The target was a ferric reductase NAD binding domain-containing protein from Hypocreales.

Target sequence: MFNGPYGTSVPVGEYEVVLMIASGFGIAAQLPYLKRLLHGYNSRRVRTRRIHLVWELKTLDLPVAIERLLNNALDDDTLDDGYVRTHASWMDPLLTTDKILQISVYAEHAKRDDKISPRANVIKGLPDWDTIVREEATGKYIKRVQEEAKAREDMVVTVSATSAIRADLRDIVQRHIANKVEMVELDYQPDE

Starting minibinder: MSEEEKDLKDFLEVFSEELDNPDLLTFTDEEILERIKKYKSLKNEKYKELLLRSLIKYREIYK

The two are predicted to dock like this:
Amino acid sequence: MFNGPYGTSVPVGEYEVVLMIASGFGIAAQLPYLKRLLHGYNSRRVRTRRIHLVWELKTLDLPVAIERLLNNALDDDTLDDGYVRTHASWMDPLLTTDKILQISVYAEHAKRDDKISPRANVIKGLPDWDTIVREEATGKYIKRVQEEAKAREDMVVTVSATSAIRADLRDIVQRHIANKVEMVELDYQPDE
Amino acid sequence: MSEEEKDLKDFLEVFSEELDNPDLLTFTDEEILERIKKYKSLKNEKYKELLLRSLIKYREIYK
Repeated sequence: MFNGPYGTSVPVGEYEVVLMIASGFGIAAQLPYLKRLLHGYNSRRVRTRRIHLVWELKTLDLPVAIERLLNNALDDDTLDDGYVRTHASWMDPLLTTDKILQISVYAEHAKRDDKISPRANVIKGLPDWDTIVREEATGKYIKRVQEEAKAREDMVVTVSATSAIRADLRDIVQRHIANKVEMVELDYQPDE
Repeated sequence: MSEEEKDLKDFLEVFSEELDNPDLLTFTDEEILERIKKYKSLKNEKYKELLLRSLIKYREIYK
């Protein structure tokens, strides 16, 4: 195993918004980029201010290790210079806790009250990819000074998901060319 | 539980453990491969290959 990097590294830190879409095993392709982004953000080396990881699963019956892994990523989110308002900021209104990472796990068979973390969403059912991409692309979550209202909204969608999800996303992203949305299929894609 | 769902659970457990290892960034490709060989829960070679590629990618990207 002496090969160099598998595929070209995607410059995710050059984008203000990174939407990471994974299904099943596709999470394995996203987590390296997620941890790099968190490290780069904490070192003030990236433009990124919002990361939304969306993970589609059939069931939420996962080992405790994955819950720990996701919570470790959320704990690595240590600066308050992002676009994600956390539940903790509601408990102490004098603190600004604008985090960078949001995690959404969609599981077809999830229970209504399943959780992984107070900062992670668990949703029963399938993702509405059109709504998810549209809300990120139109800047719903972006906080900007009004004088900087030029629409330099740089967004990348990184994808490791089934062929059906990729096909839907390509169609959806095409409708958002005017919002400067780019899509990158990572170097691993799950079969189903 | 389907076989694919079980394989995913097994993969995620091993992957999470390796990502939590503080020495991961210092491992050589050979050291990563040796660690992967020890995981009995990963019976299918394609999941061992995915694990290897992902850990190497993490080490390279983290820099």

Every structure and every change in binding described here was predicted, and none was measured.

Let's begin with p.Asp20Ser and p.Ile61Val. The binder's Asp20 had hydrogen-bonded to target Asn72, and its Ile61 had rested against target Pro32, Tyr33 and Arg36. Computed binding held steady, so the starting sequence remained the working design. Serine only grazed target Arg68 and valine lost Tyr33, though new contacts elsewhere may have compensated.

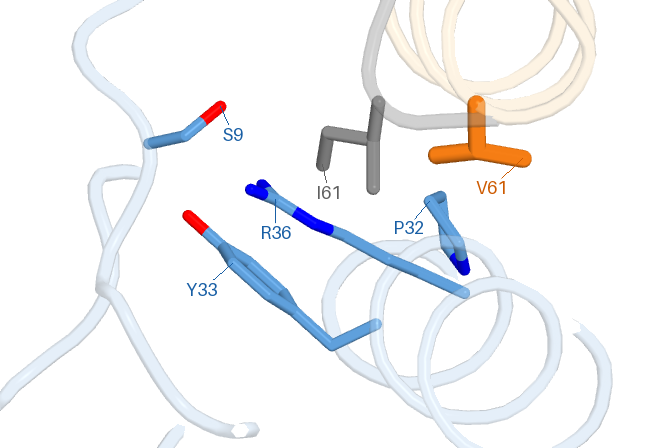
The edit p.Ile61Val near target Pro32, Tyr33 and Arg36, with the old side chain gray, the new one orange and target residues blue. Throughout, dashed lines are the polar contacts of just the one model drawn; the text goes by what most predictions agree on, which may be fewer bonds.

Next came p.Glu60Phe, where the glutamate had no stable contact with the target. The edit was computed to be neutral and was left behind. The ring lay against target Pro5, Gly7 and Thr8, a loop that apparently offered little reward for covering it.

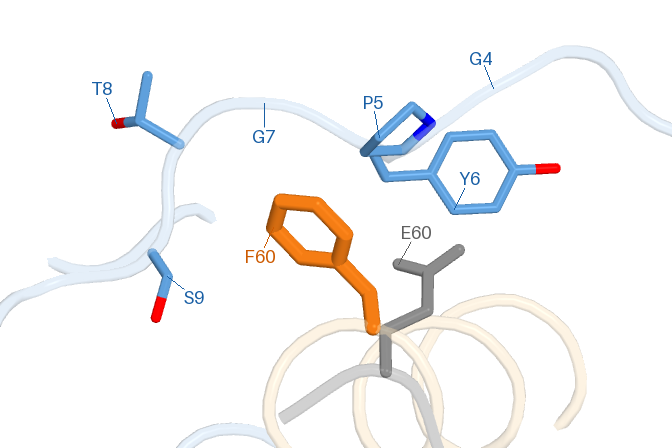
The edit p.Glu60Phe beside target Pro5, Gly7 and Thr8.

Now take p.Glu13Ser with p.Leu50Lys. The glutamate had touched target Ala65, and the leucine target Phe25, Ala28 and Tyr188. Computed binding went down sharply. Serine met target Pro63, while lysine kept only Tyr188. Putting a charge beside that nonpolar patch was plausibly costly, although either edit could have contributed.

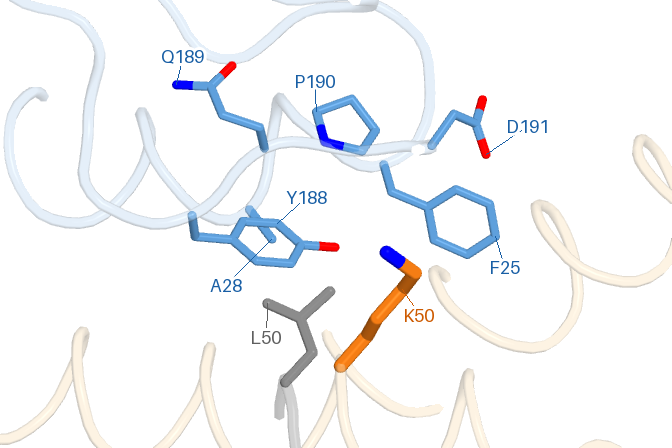
The edit p.Leu50Lys near target Phe25, Ala28 and Tyr188.

The edit p.Tyr62Leu replaced a ring that had leaned on target His39. Computed binding went up, and this variant became the working design. Leucine settled against target Lys35 and Arg36. Both have hydrocarbon stems beneath their charged tips, which probably suited a compact, nonpolar partner.

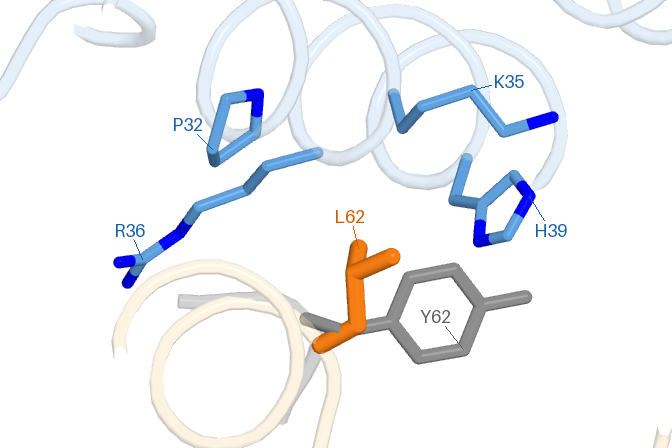
The edit p.Tyr62Leu among target Lys35, Arg36 and His39.

With p.Lys9Ser, the binder gave up a side chain that had just brushed target Leu62. Computed binding stayed about level, and the lysine was retained. Serine only skimmed target Asp61 and Pro63, so one faint contact seemed to have replaced another.

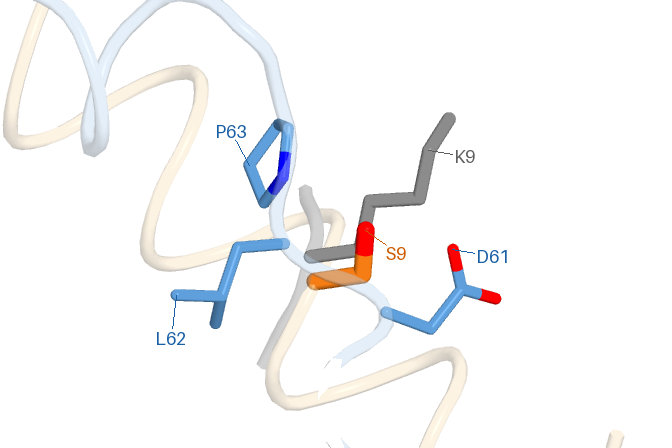
The edit p.Lys9Ser near target Asp61, Leu62 and Pro63.

Then came p.Glu5Asn and p.Lys57Thr. The glutamate had lain against target Thr59; the lysine had made a salt bridge to target Asp187 and a hydrogen bond to the target's Gly7 backbone. The pair was computed to be unfavorable. Asparagine made only glancing contacts, and threonine had no lasting ones. Losing lysine's reach and charge was a likely cause, though this variant did not isolate it.

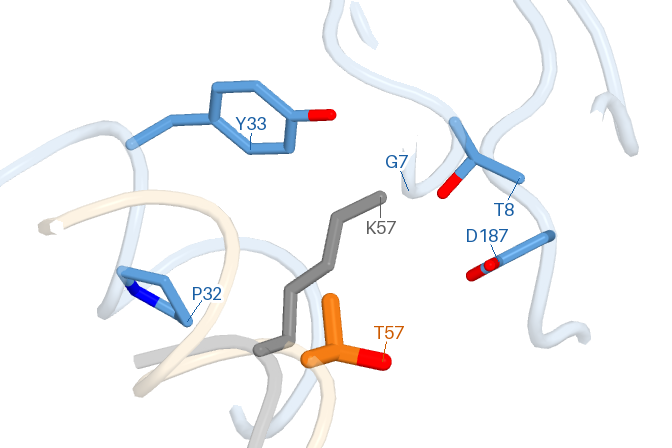
The edit p.Lys57Thr near target Gly7, Thr8 and Asp187.

Consider p.Leu12Glu with p.Glu17Lys. The leucine had packed against target Trp55, whereas the glutamate had no regular partner. Computed binding went down steeply, and the binder could no longer be placed reliably on the target. There were thus no new contacts to read, but burying a carboxylate at a hydrophobic site would be expected to cost a great deal.

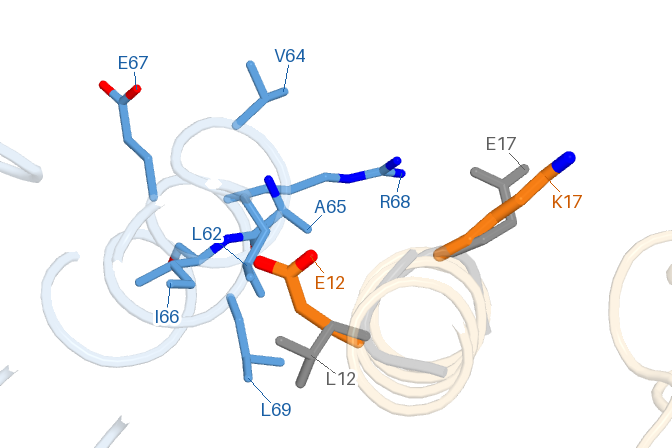
The edits p.Leu12Glu and p.Glu17Lys, laid onto the earlier design's pose, near target Ala65, Ile66 and Leu69.

The edit p.Glu4Lys reversed a charge that had paired with target Lys58. It was computed to be neutral and was not kept. The new lysine paired with target Glu192 and touched target Phe25. With both charges available nearby, the binder apparently traded one salt bridge for another.

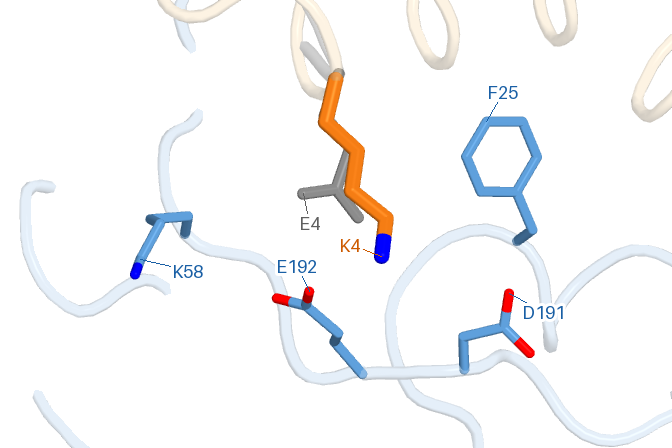
The edit p.Glu4Lys with target Phe25, Lys58 and Glu192.

Another reversal, p.Lys46Glu, changed a residue that had formed a salt bridge with target Asp191. Here computed binding went down. The glutamate remained close to that aspartate, presumably turning attraction into repulsion.

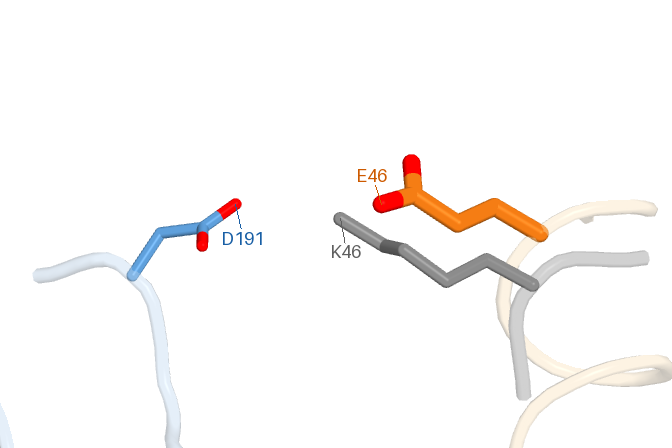
The edit p.Lys46Glu beside target Asp191.

We then returned to binder Lys57, the partner of target Asp187 and the Gly7 backbone, with p.Lys57Leu alone. This was computed to be unfavorable. Leucine found target Pro32 but could make neither polar bond. As with threonine, the result suggested that this site preferred a long, positively charged side chain.

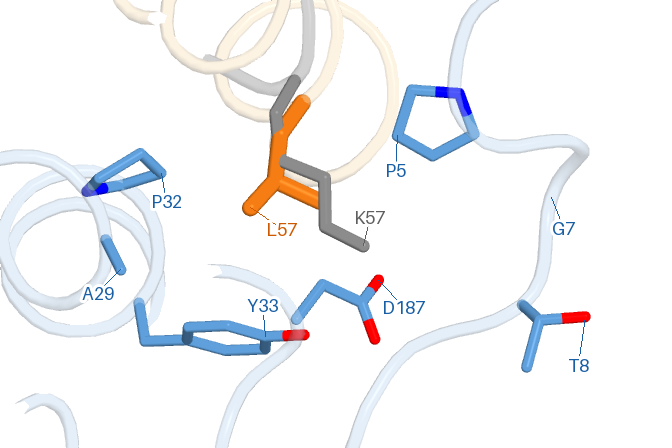
The edit p.Lys57Leu near target Gly7, Pro32 and Asp187.

The next variant combined p.Glu17Tyr, at a position without a steady contact, and p.Tyr58His, whose tyrosine had covered target Pro32 and Lys35. Computed binding went down. The new tyrosine scarcely reached target Arg68. Histidine kept both partners, but binder Leu62 came away from target Lys35 and Arg36. Perhaps the smaller, more polar ring supported that corner less well, although the two edits were not separated.

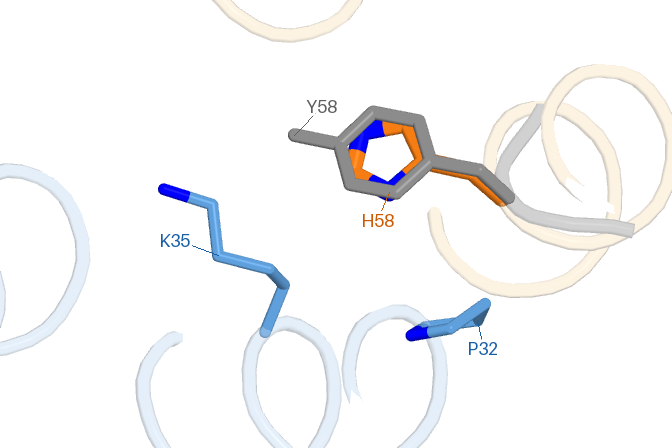
The edit p.Tyr58His against target Pro32 and Lys35.

Then p.Leu50Met was paired with p.Ile61Val. The leucine had contacted target Phe25 and Tyr188, and the isoleucine target Pro32, Tyr33 and Arg36. The combination was computed to be unfavorable. Methionine kept only Phe25, valine kept all three neighbors, and binder Tyr58 lost target Lys35. Other binder residues moved against Tyr188, so the contacts offered no clear explanation.

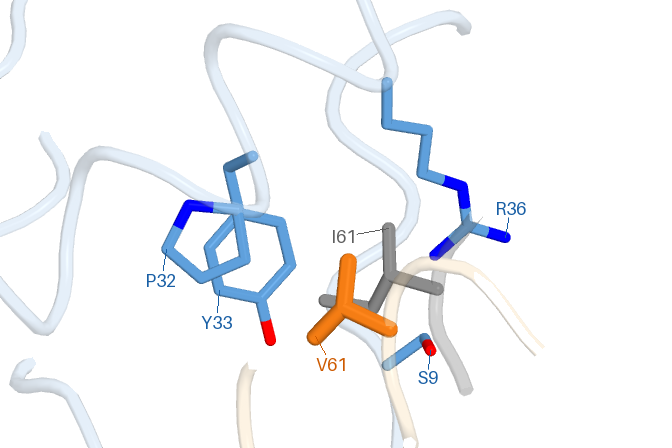
The edit p.Ile61Val with target Pro32, Tyr33 and Arg36.

Two acids changed length in p.Glu5Asp and p.Asp20Glu. Binder Glu5 had touched target Thr59, and binder Asp20 now had a salt bridge to target Arg68. Computed binding was essentially unchanged, and the working design stood. The shorter acid only grazed target Lys58 and Thr59, while the longer kept the bridge and lay along Arg68. Preserving both charges probably limited the effect.

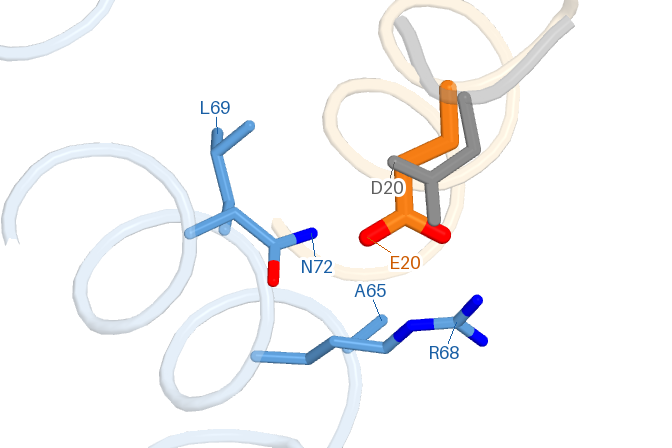
The edit p.Asp20Glu near target Arg68 and Asn72.

Now take p.Ser16Ala with p.Asp20Ser. The serine had lightly touched target Ala65 and Leu69, and the aspartate had paired with target Arg68. Computed binding went up, and both edits joined Leu62 in the working design. Alanine nestled among target Ala65, Ile66 and Leu69, while binder Ser20 had no persistent contact. Alanine favors helices and brings no hydroxyl into a nonpolar hollow, making it the likelier contributor, but it was never tested alone.

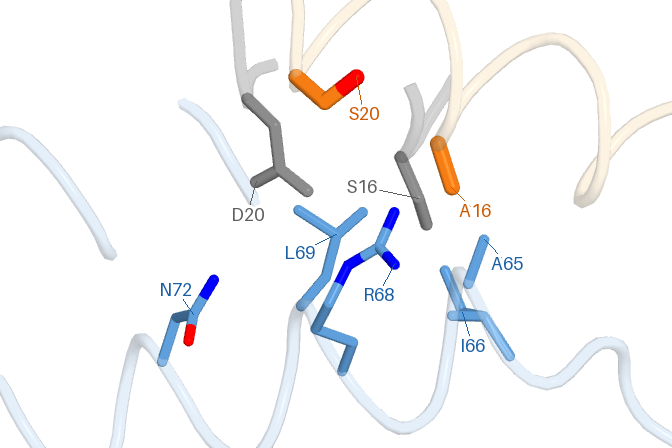
The edits p.Ser16Ala and p.Asp20Ser near target Ala65, Ile66, Arg68 and Leu69.

That same region received p.Leu12Phe and p.Ala16Ile. The leucine had sat against target Trp55, Pro63 and Ile66, and the alanine against target Ala65, Ile66 and Leu69. The variant was computed to be strongly unfavorable. Phenylalanine turned toward target Phe25 and Ile27, keeping only Ile66, which the new isoleucine no longer touched. Binder Lys9 also lost a salt bridge to target Asp61. Together, the larger side chains probably overfilled the space.

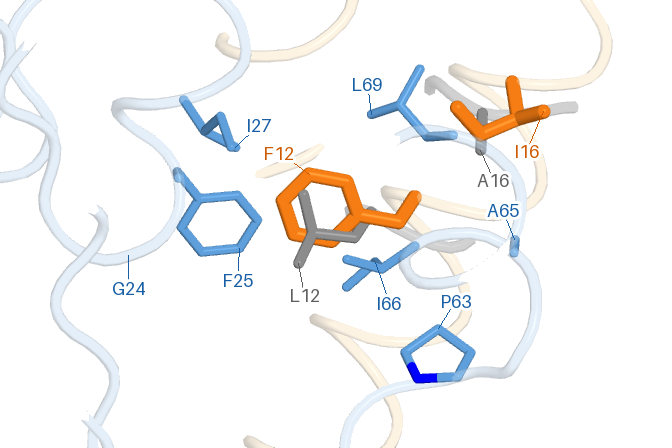
The edits p.Leu12Phe and p.Ala16Ile among target Phe25, Ile27, Ile66 and Leu69.

The edit p.Leu50Ala trimmed a side chain that now lay on target Phe25 and Gln189. Computed binding hardly moved, and leucine stayed. Alanine still touched Phe25, and binder Arg53 picked up target Tyr188. Bulk therefore seemed dispensable here, although the variants carrying lysine or methionine suggested that not every replacement would do.

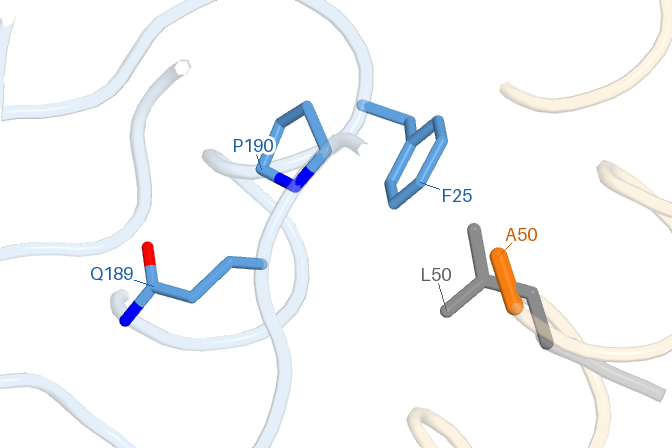
The edit p.Leu50Ala near target Phe25 and Gln189.

In p.Arg53Lys, the outgoing arginine had a salt bridge to target Asp187 and a hydrogen bond to target Gln189. The swap was computed to be neutral and was not adopted. Lysine held neither bond, so those contacts may have been worth little, as is common for polar bonds exposed to water.

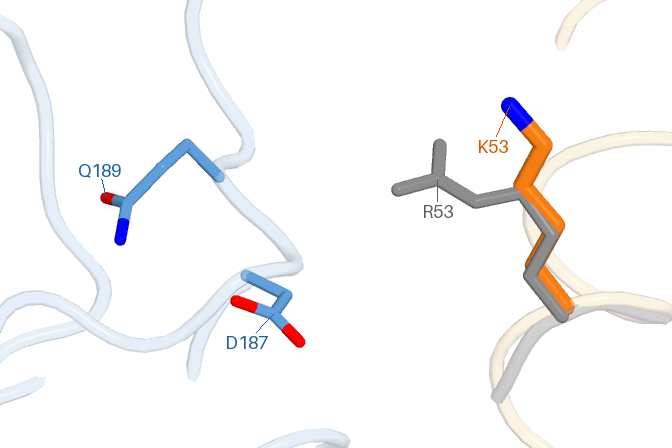
The edit p.Arg53Lys near target Asp187 and Gln189.

Next were p.Ala16Met and p.Tyr58Leu. The alanine had fitted among target Ala65, Ile66 and Leu69, and the tyrosine had rested on target Pro32. Computed binding went down by a large margin. The binder shifted, with methionine reaching toward target Arg68, Leu69 and Asn72, and leucine touching target Pro32 and Lys35. Binder Leu12 lost target Pro63. Crowding at position 16 would fit both this and the isoleucine variant, but removing the aromatic ring may also have mattered.

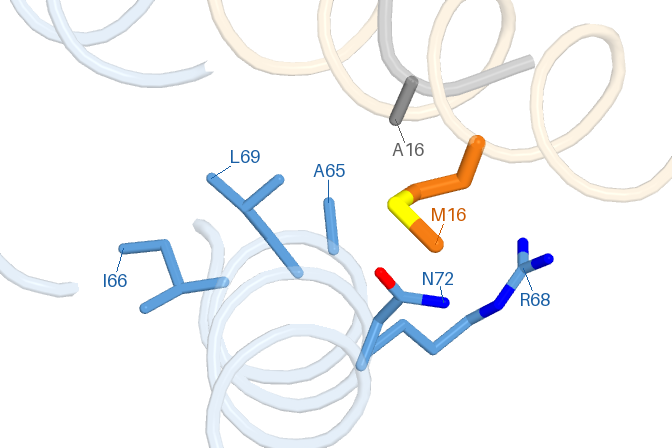
The edit p.Ala16Met near target Ala65, Arg68, Leu69 and Asn72.

The best design overall carried p.Ser16Ala, p.Asp20Ser and p.Tyr62Leu. Its computed binding was far above that of the start, and its interface was predicted with confidence.

Final sequence: MSEEEKDLKDFLEVFAEELSNPDLLTFTDEEILERIKKYKSLKNEKYKELLLRSLIKYREILK

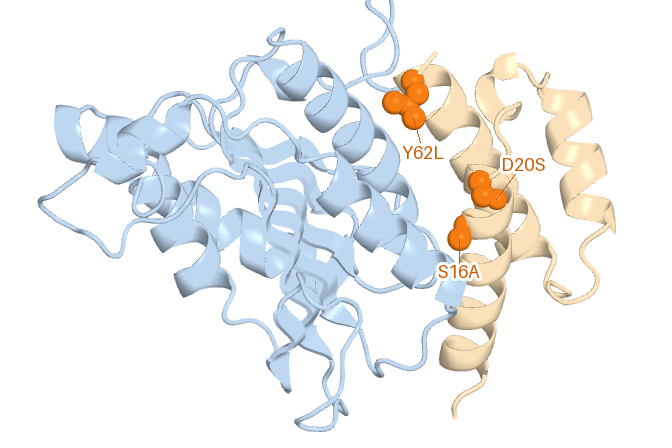
The final complex, with the target pale blue, the binder pale orange and the side chains that differ from the start as orange spheres.

So what did this target want? The predictions favored a nonpolar face on the binder's first helix, with leucine at 12 against target Trp55, Pro63 and Ile66, and a small alanine at 16 against target Ala65, Ile66 and Leu69. Binder Leu8, Phe11, Phe15 and Tyr47 covered the patch around target Phe25 and Ala28, although they were never varied.

On the third helix, the predictions favored leucine at 62 against target Lys35 and Arg36, supported by binder Tyr58 and Ile61 around target Pro32. Leucine or alanine served at 50. Lysines at 46 and 57 were preferred near the target's acidic tail, even though their salt bridges did not persist in the final model. Binder positions 4, 9, 20, 53 and 60 tolerated the changes tried.

The clearest things to avoid were an acid at binder position 46 and the loss of lysine at 57. Paired edits also argued, less directly, against charge at 12 or 50, extra bulk at 12 or 16, and replacing the tyrosine at 58.